# Side-chain changes in an antibody Fv against a glutaredoxin family protein

The target is a glutaredoxin family protein from Burkholderiaceae: MTKVASLTLYGRVWCHLCEDMRAALEPLLAEFGAQVTVIDVDTDPLLEARYNERVPVLVCDGVELCHYHFDEVRVRAALAAHATLAS

The starting Fv, with heavy (H:) and light (L:) chains each numbered sequentially: VH: QVQLKQSGPGLVQPSQSLSITCTVSGFSLARYSVHWVRQSPGKGLEWLGVIRRVGRTYYNTPFTSRLSINKDNSKSQVFFKMNSLQSNDTAIYYCARRDHNSDDDVDYWGQGTLVTVSA VL: DILLTQSPVILSVSPGERVSFSCRASQSIDNDLHWYQQRTNGSPRLLIKYASESVDGIPSRFSGSGSGTDFTLSINSVESEDIADYYCQQTEDVIRTFGAGTKLELK

Structure prediction before any mutation:
């Protein structure tokens, strides 16, 4: 099992902001050796009810880091903290 | 290219039902939510409800007992029905496409339907 | 329900002046606040989304700021075409709400 930080991106298909967030996240995933799981909120009624018009949302360890637009400072801090714990 | 065209009656008797059809073009109802908003001189803008792309509806609390919103994706139509109208329901009623997470960051509104409930 | 309080009710300014519109939420709504303009006999028009994000086709003199509970719409040099009512709307809650509006008029 790798000690890779794992993020969750809640989004949907046909979503420009979701694509923008994924693109902004990619360099940090590469830098920290982290990965992201992308979840389409429209595939789960509970997620659709919770997140529909409030996507994209980026989460690490159950904590929301940012939504709509990428927050590099918060995401970088979370990835750095996760890497320290995993080492 | 995105258009929302509204139809429906302009004059309604008290206690009757209001029905408005919003016919959309330039986008798919399977991909976008459609919202309903009304505006009156006394209350300003008032959000009424939404039908989401998956068909789930949410209604503003005062309207839950008398408002229903439905759609037919294949006909590109959204159907707004409100029962038991009273004089304070006199307003301009709008359908609007608003999806903050879409490729289109321009908000689109129907032309409005003036509804007058006679005293 | 999330209440949005707009102030003042009326703003009277001369052309070329800077003007600011206030919107205060009854609880934190992060950046889920949007500003609309409505001219007489017109449909509402989106001016600013997500508190501060520009909208295509809107003049650059319009800007927004704030987060949490306190939000501001600004016009840095008012033009006569800006005479309108201005509304804030929150989308943090599934049940959307609008403020009561601020009327912009010329002296």

Every structure and binding outcome here is predicted from a computed interface rather than measured.

## L:R96G

Q: L:Arg96, in CDR-L3, forms a salt bridge with target Glu53. What happens when glycine takes its place?

A: The mutant comes out ahead of the start in the prediction and becomes the working design. L:Gly96 has no stable contact with the target, so contacts do not explain the gain. Accommodating the bulky arginine may cost more than its salt bridge returns.

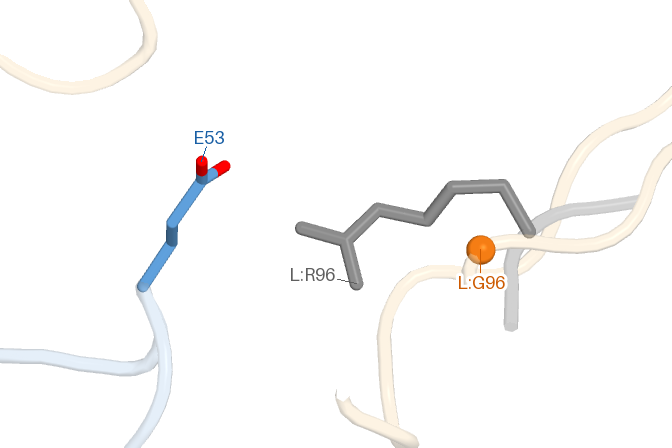
L:R96G beside target Glu53, with the old side chain in gray, the new residue in orange and the target in blue. Only one of the repeated predictions is pictured each time, with dashes for its possible hydrogen bonds; the description keeps to bonds found in a majority of the models.

## L:G96L

Q: L:Gly96 makes no lasting target contact. How does a hydrophobic leucine compare?

A: It ranks worse, so glycine stays. L:Leu96 only grazes target Asn52, while H:Val54 gains contact with target Glu48. With both arginine and leucine behind glycine, this position seems to disfavor bulk.

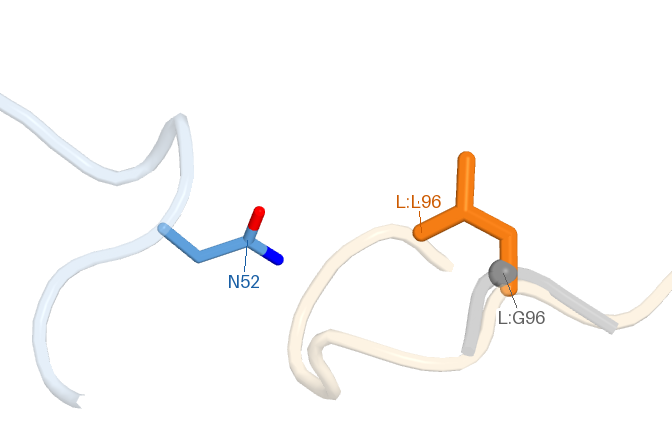
L:G96L shown with target Asn52.

## H:R53P, L:N31M and L:A51G

Q: H:Arg53, in CDR-H2, lies near target Arg12, salt-bridges target Asp42 and hydrogen-bonds to the backbone of target Val13. L:Asn31 (CDR-L1) hydrogen-bonds to target His67, and L:Ala51 (CDR-L2) has no regular partner. What follows from proline, methionine and glycine, respectively?

A: The mutant falls far behind in the prediction and is dropped. The model cannot place it reliably on the target. Proline lacks arginine's charge and hydrogen-bond donors and could distort the loop, but any of the three changes may contribute.

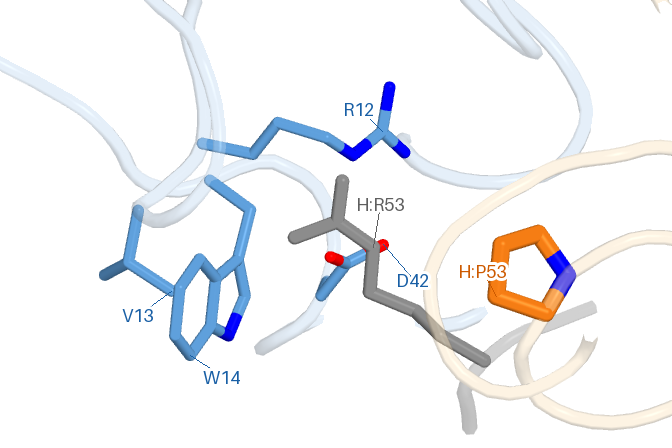
H:R53P with target Arg12, Val13, Trp14 and Asp42.

## H:Y58K

Q: H:Tyr58, in CDR-H2, meets a target helix, hydrogen-bonding to its Glu48 and resting against its Ala49. How does lysine fare here?

A: It underperforms in silico, and tyrosine is kept. H:Lys58 finds no steady partner despite the nearby acid. Among other shifts, H:Ser33 gains a hydrogen bond to target Glu53 and L:Asp30 loses its salt bridge to target Arg54. A rigid ring probably presents a polar group to this helix better than a flexible chain does.

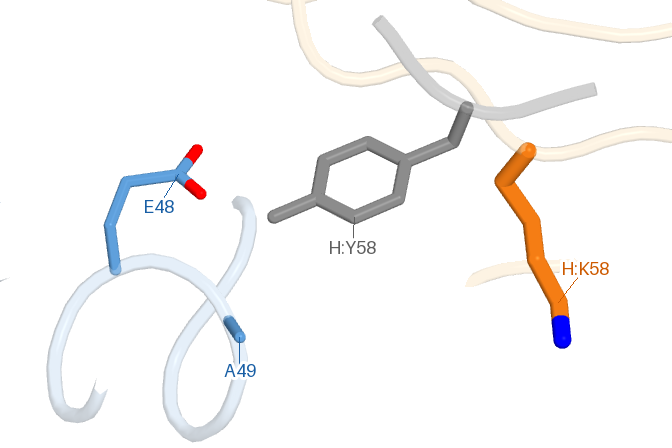
H:Y58K next to target Glu48 and Ala49.

## H:R52K, H:V54R and H:N101H

Q: In CDR-H2, H:Arg52 salt-bridges target Glu48 and hydrogen-bonds to target Asn52, close to target Arg12, while H:Val54 touches target Asp42. In CDR-H3, H:Asn101 shares a backbone hydrogen bond with target His16. What do lysine, arginine and histidine do in their places?

A: Together they rank better, and all three enter the working design. H:Lys52 keeps the hydrogen bond and touches target Glu48 without the salt bridge. H:Arg54 lies against target Asp42 and Thr43, bonding to the aspartate's backbone. H:His101 trades the backbone bond for contact with target Arg12, Cys15 and Val55. Added positive charge by an acidic patch and broader packing may both help, though no change is isolated.

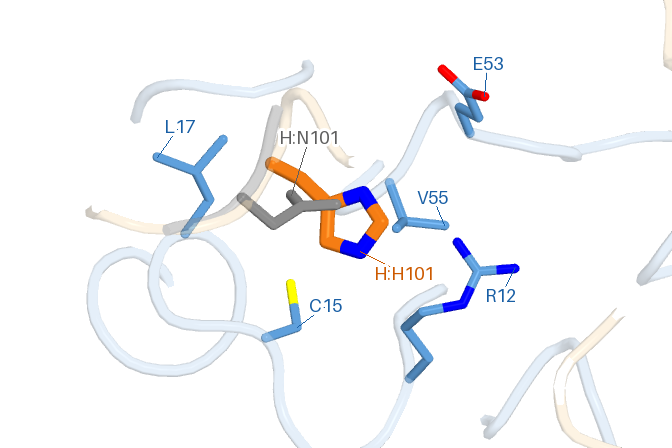
H:N101H among target Arg12, Cys15, Leu17, Glu53 and Val55.

## H:H35G and H:R54E

Q: H:His35, in CDR-H1, brushes target Glu53, and H:Arg54 contacts target Asp42 and Thr43. What if the histidine becomes glycine and the arginine glutamate?

A: The pair ranks far worse and is set aside, with no dependable model of the complex. Repulsion between the new glutamate and target Asp42 is plausible, as is a cavity where the histidine ring sat.

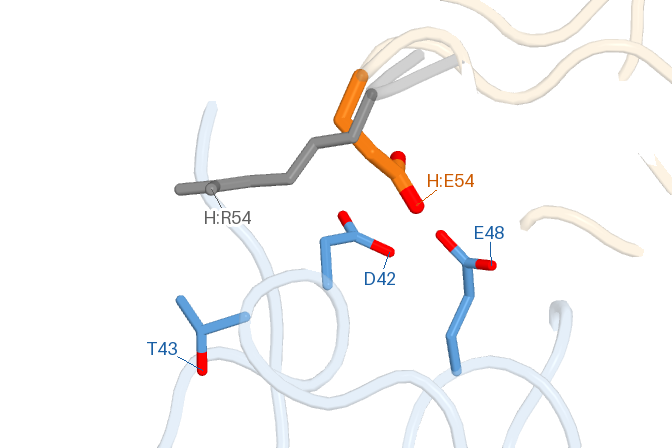
H:R54E laid onto the working design's pose, with target Asp42, Thr43 and Glu48.

## H:Y58F and H:D103G

Q: H:Tyr58 hydrogen-bonds to target Glu48 and leans on it and target Ala49. H:Asp103, in CDR-H3, touches and hydrogen-bonds to target His16. How do phenylalanine and glycine compare?

A: They underperform in silico by a wide margin, and neither is kept. The binding arrangement is uncertain. Each change removes a hydrogen-bonding group, which may explain the result, but their costs cannot be separated.

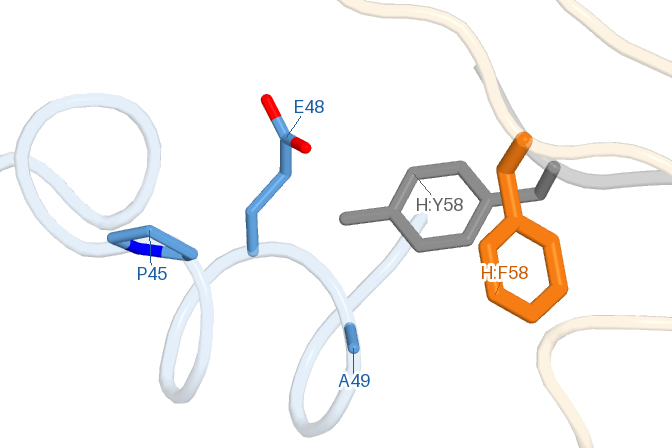
H:Y58F overlaid on the working design's pose, with target Pro45, Glu48 and Ala49.

## H:R53W, H:R54K and H:R56E

Q: H:Arg53 salt-bridges target Asp42, while H:Arg54 and H:Arg56 bond to that residue's backbone. H:Arg56 also touches target Pro45 and salt-bridges target Glu48. What comes of making these CDR-H2 arginines tryptophan, lysine and glutamate?

A: The prediction puts this mutant far behind, without a trustworthy placement, so the arginines remain. Together the changes cancel the trio's net positive charge, which probably suits the acidic surface opposite poorly.

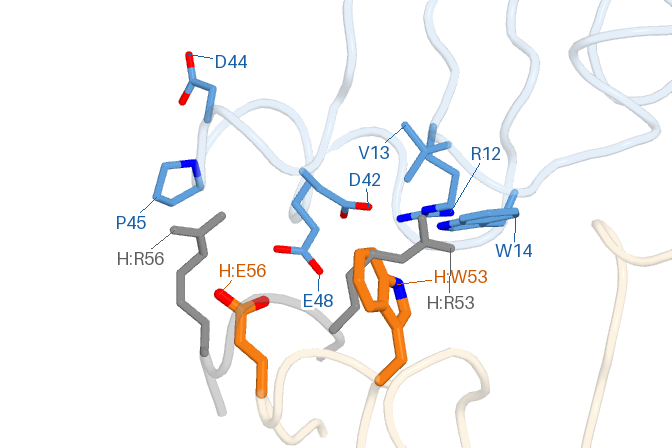
H:R53W and H:R56E with target residues including Arg12, Asp42, Pro45 and Glu48.

## H:R98K and L:D32L

Q: H:Arg98, in CDR-H3, just reaches target Glu53. L:Asp32, in CDR-L1, salt-bridges target Arg54 and hydrogen-bonds to target Tyr68. Where do lysine and leucine leave the design?

A: It ranks about level, and the working design is unchanged. H:Lys98 keeps the faint contact. L:Leu32 loses the polar bonds but rests against target Glu53 and Arg54, while H:His100 and L:Tyr50 gain hydrogen bonds to target Glu53. These gains may offset the losses.

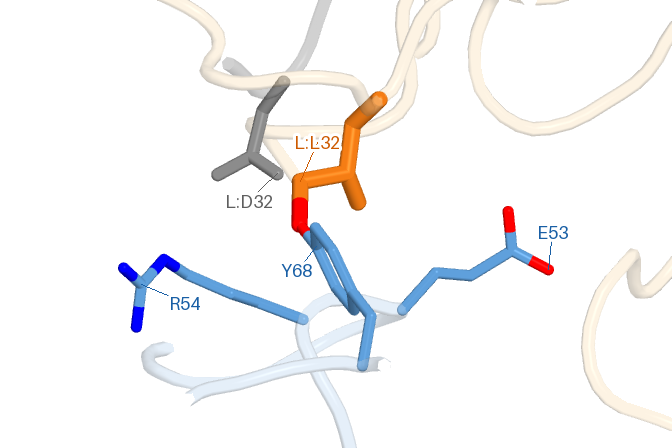
L:D32L with target Glu53, Arg54 and Tyr68.

## H:Y58V and L:E92L

Q: H:Tyr58 engages target Glu48 and Ala49, and L:Glu92, in CDR-L3, skims target Arg50 and Arg54. What is the effect of valine and leucine, respectively?

A: The mutant ranks far worse and is discarded. H:Val58 loses hold of the helix, and L:Leu92 only grazes target Arg54. H:Lys52 gains a salt bridge to target Glu48, but H:Arg56 loses its bond to target Asp42. Losing the tyrosine is a likely contributor, since every mutant lacking it falls behind, though the light-chain change may share the cost.

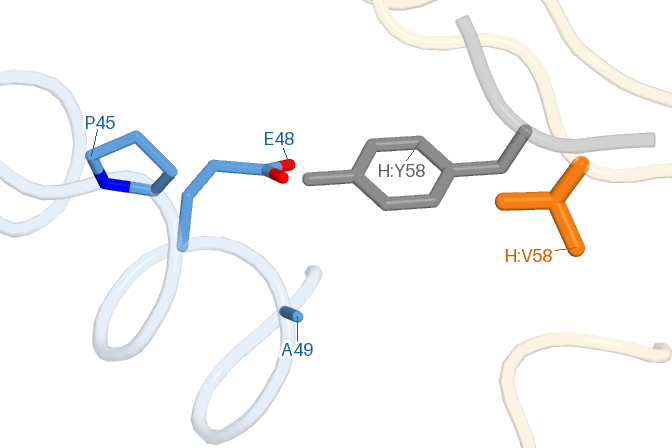
H:Y58V beside target Pro45, Glu48 and Ala49.

## L:Y50P and L:E92Y

Q: L:Tyr50, in CDR-L2, sits against target Tyr68, and L:Glu92 lightly contacts target Arg50 and Arg54. How do proline at 50 and tyrosine at 92 fare?

A: They outperform the working design in silico, and both are carried forward. L:Pro50 still meets target Tyr68, and L:Tyr92 brushes target Arg50. Some contacts disappear elsewhere, including that of H:His101 with target Val55, so contacts offer no clear explanation. Proline might stiffen its loop favorably, but either change could be responsible.

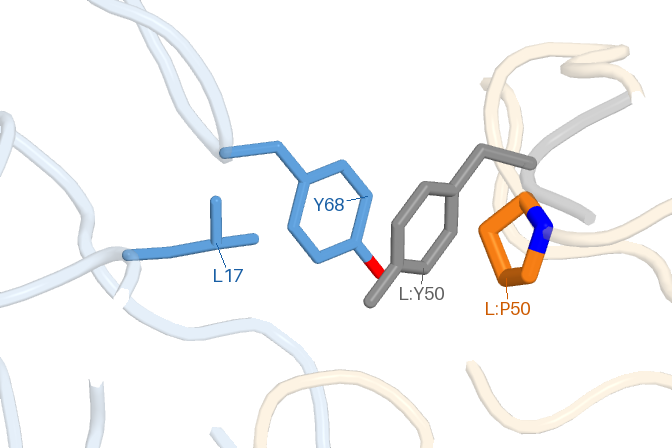
L:Y50P shown with target Leu17 and Tyr68.

## H:H35S, H:R56F and H:R98H

Q: H:His35 grazes target Glu53, which H:Arg98 now salt-bridges. H:Arg56 contacts target Asp42 and Pro45 and salt-bridges target Glu48. What happens with serine at 35, phenylalanine at 56 and histidine at 98?

A: This mutant comes out far behind in the prediction and is not adopted. No convincing complex emerges. Removing the cationic partners of two target glutamates is a reasonable explanation, although the serine may matter too.

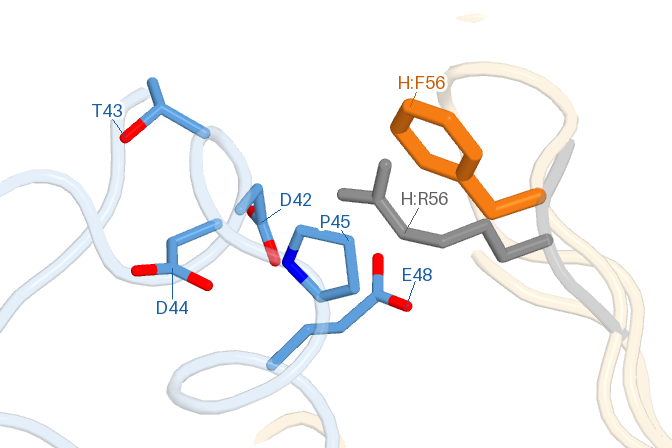
H:R56F placed on the working design's pose, with target Asp42, Thr43, Asp44, Pro45 and Glu48.

## H:R31S and L:E53L

Q: H:Arg31, in CDR-H1, lies against target Trp14. L:Glu53, in CDR-L2, touches and hydrogen-bonds to target His69. How do serine and leucine compare?

A: The pair ranks worse, so neither stays. H:Ser31 still touches target Trp14 and adds a hydrogen bond, but L:Leu53 has no lasting contact. L:Ala51 gains a backbone bond to target His69, and H:Arg53 exchanges its contacts with target Arg12 and Val13 for a salt bridge to target Asp40. The cost could lie in the missing glutamate or in this rearrangement.

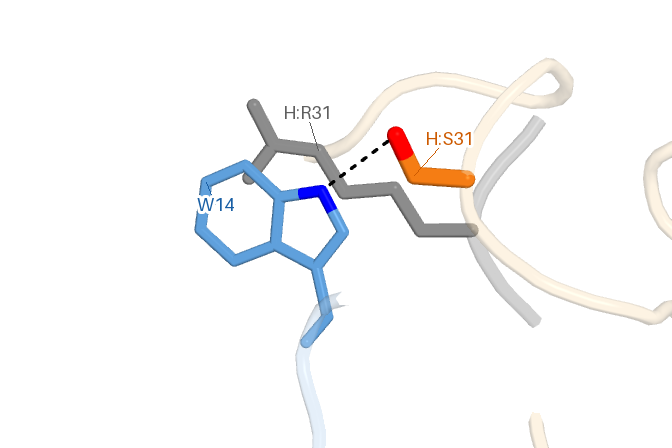
H:R31S next to target Trp14.

## H:K52H

Q: H:Lys52 touches target Glu48 and hydrogen-bonds to target Asn52. What does histidine do here?

A: It underperforms in silico, and lysine is retained. H:His52 hydrogen-bonds to target Glu48 but no longer to target Asn52, while CDR-H3 gains contacts with target Tyr68 and Arg12. Arginine and lysine both reach that asparagine, suggesting that a long, positive side chain fits better.

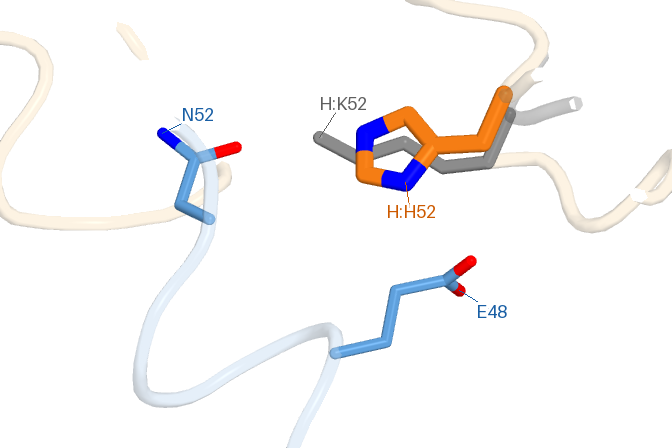
H:K52H with target Glu48 and Asn52.

## H:R54E

Q: H:Arg54 rests against target Asp42 and Thr43. What does glutamate do as the only change?

A: It ranks worse, leaving arginine in place. H:Glu54 still touches target Asp42, bringing like charges together, and H:Arg53 loses its packing against target Arg12. Repulsion is the likely cause. The steeper fall alongside H:H35G suggests that change has its own cost, although the working design differs between the two comparisons.

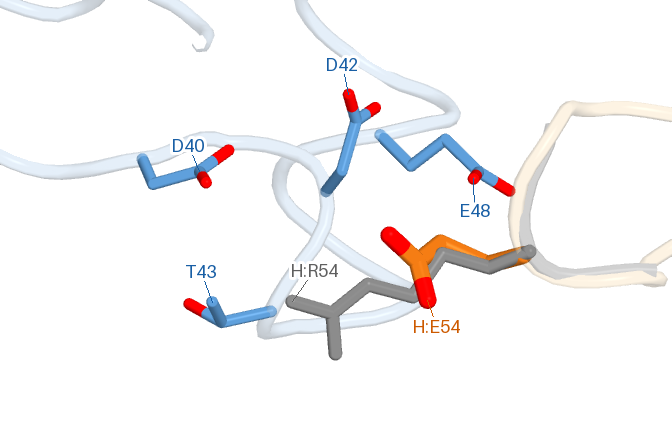
H:R54E among target Asp40, Asp42, Thr43 and Glu48.

## L:R96G, H:R52K, H:V54R, H:N101H, L:Y50P and L:E92Y together

The best design carries these six changes and ranks far better than the start. Its interface is predicted with moderate confidence.

Its sequence: VH: QVQLKQSGPGLVQPSQSLSITCTVSGFSLARYSVHWVRQSPGKGLEWLGVIKRRGRTYYNTPFTSRLSINKDNSKSQVFFKMNSLQSNDTAIYYCARRDHHSDDDVDYWGQGTLVTVSA VL: DILLTQSPVILSVSPGERVSFSCRASQSIDNDLHWYQQRTNGSPRLLIKPASESVDGIPSRFSGSGSGTDFTLSINSVESEDIADYYCQQTYDVIGTFGAGTKLELK

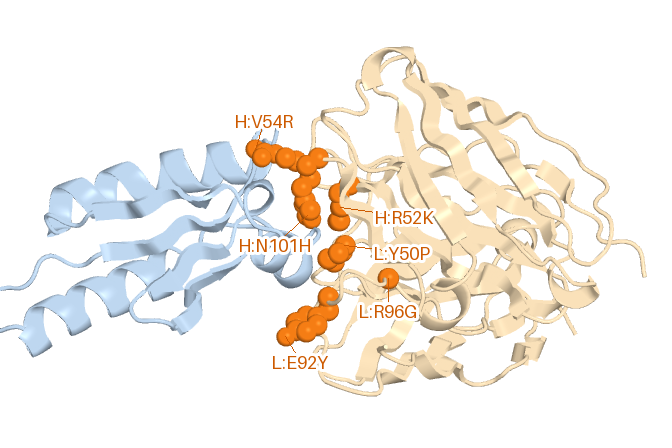
The whole final complex, with the target pale blue, the binder pale orange and side chains that differ from the start as orange spheres.

## What this target wants from a binder

The predictions favor a positive CDR-H2 facing target Asp42 and Glu48: H:Lys52, H:Arg53, H:Arg54 and H:Arg56, with H:Tyr58 offering a ring and a hydroxyl to the helix. Single changes support positions 52, 54 and 58, while the evidence for 53 and 56 comes from combined ones.

In the modeled CDR-H3, H:Arg98 pairs with target Glu53, H:Asp103 bonds to target His16, and the H:His101 ring ends up against target Leu17 and Tyr68. The light chain supplies polar partners: L:Asp30 and L:Asp32 for target Arg54, L:Asn31 for target His67 and L:Glu53 for target His69. Leucine can replace L:Asp32 with little predicted effect, at least alongside H:R98K. The predictions also favor the minimal L:Gly96, and L:Pro50 with L:Tyr92 as a pair.

They disfavor acidic side chains opposite the target's acidic patch, bulk in place of L:Gly96, replacing H:Tyr58, and removing several polar contacts at once.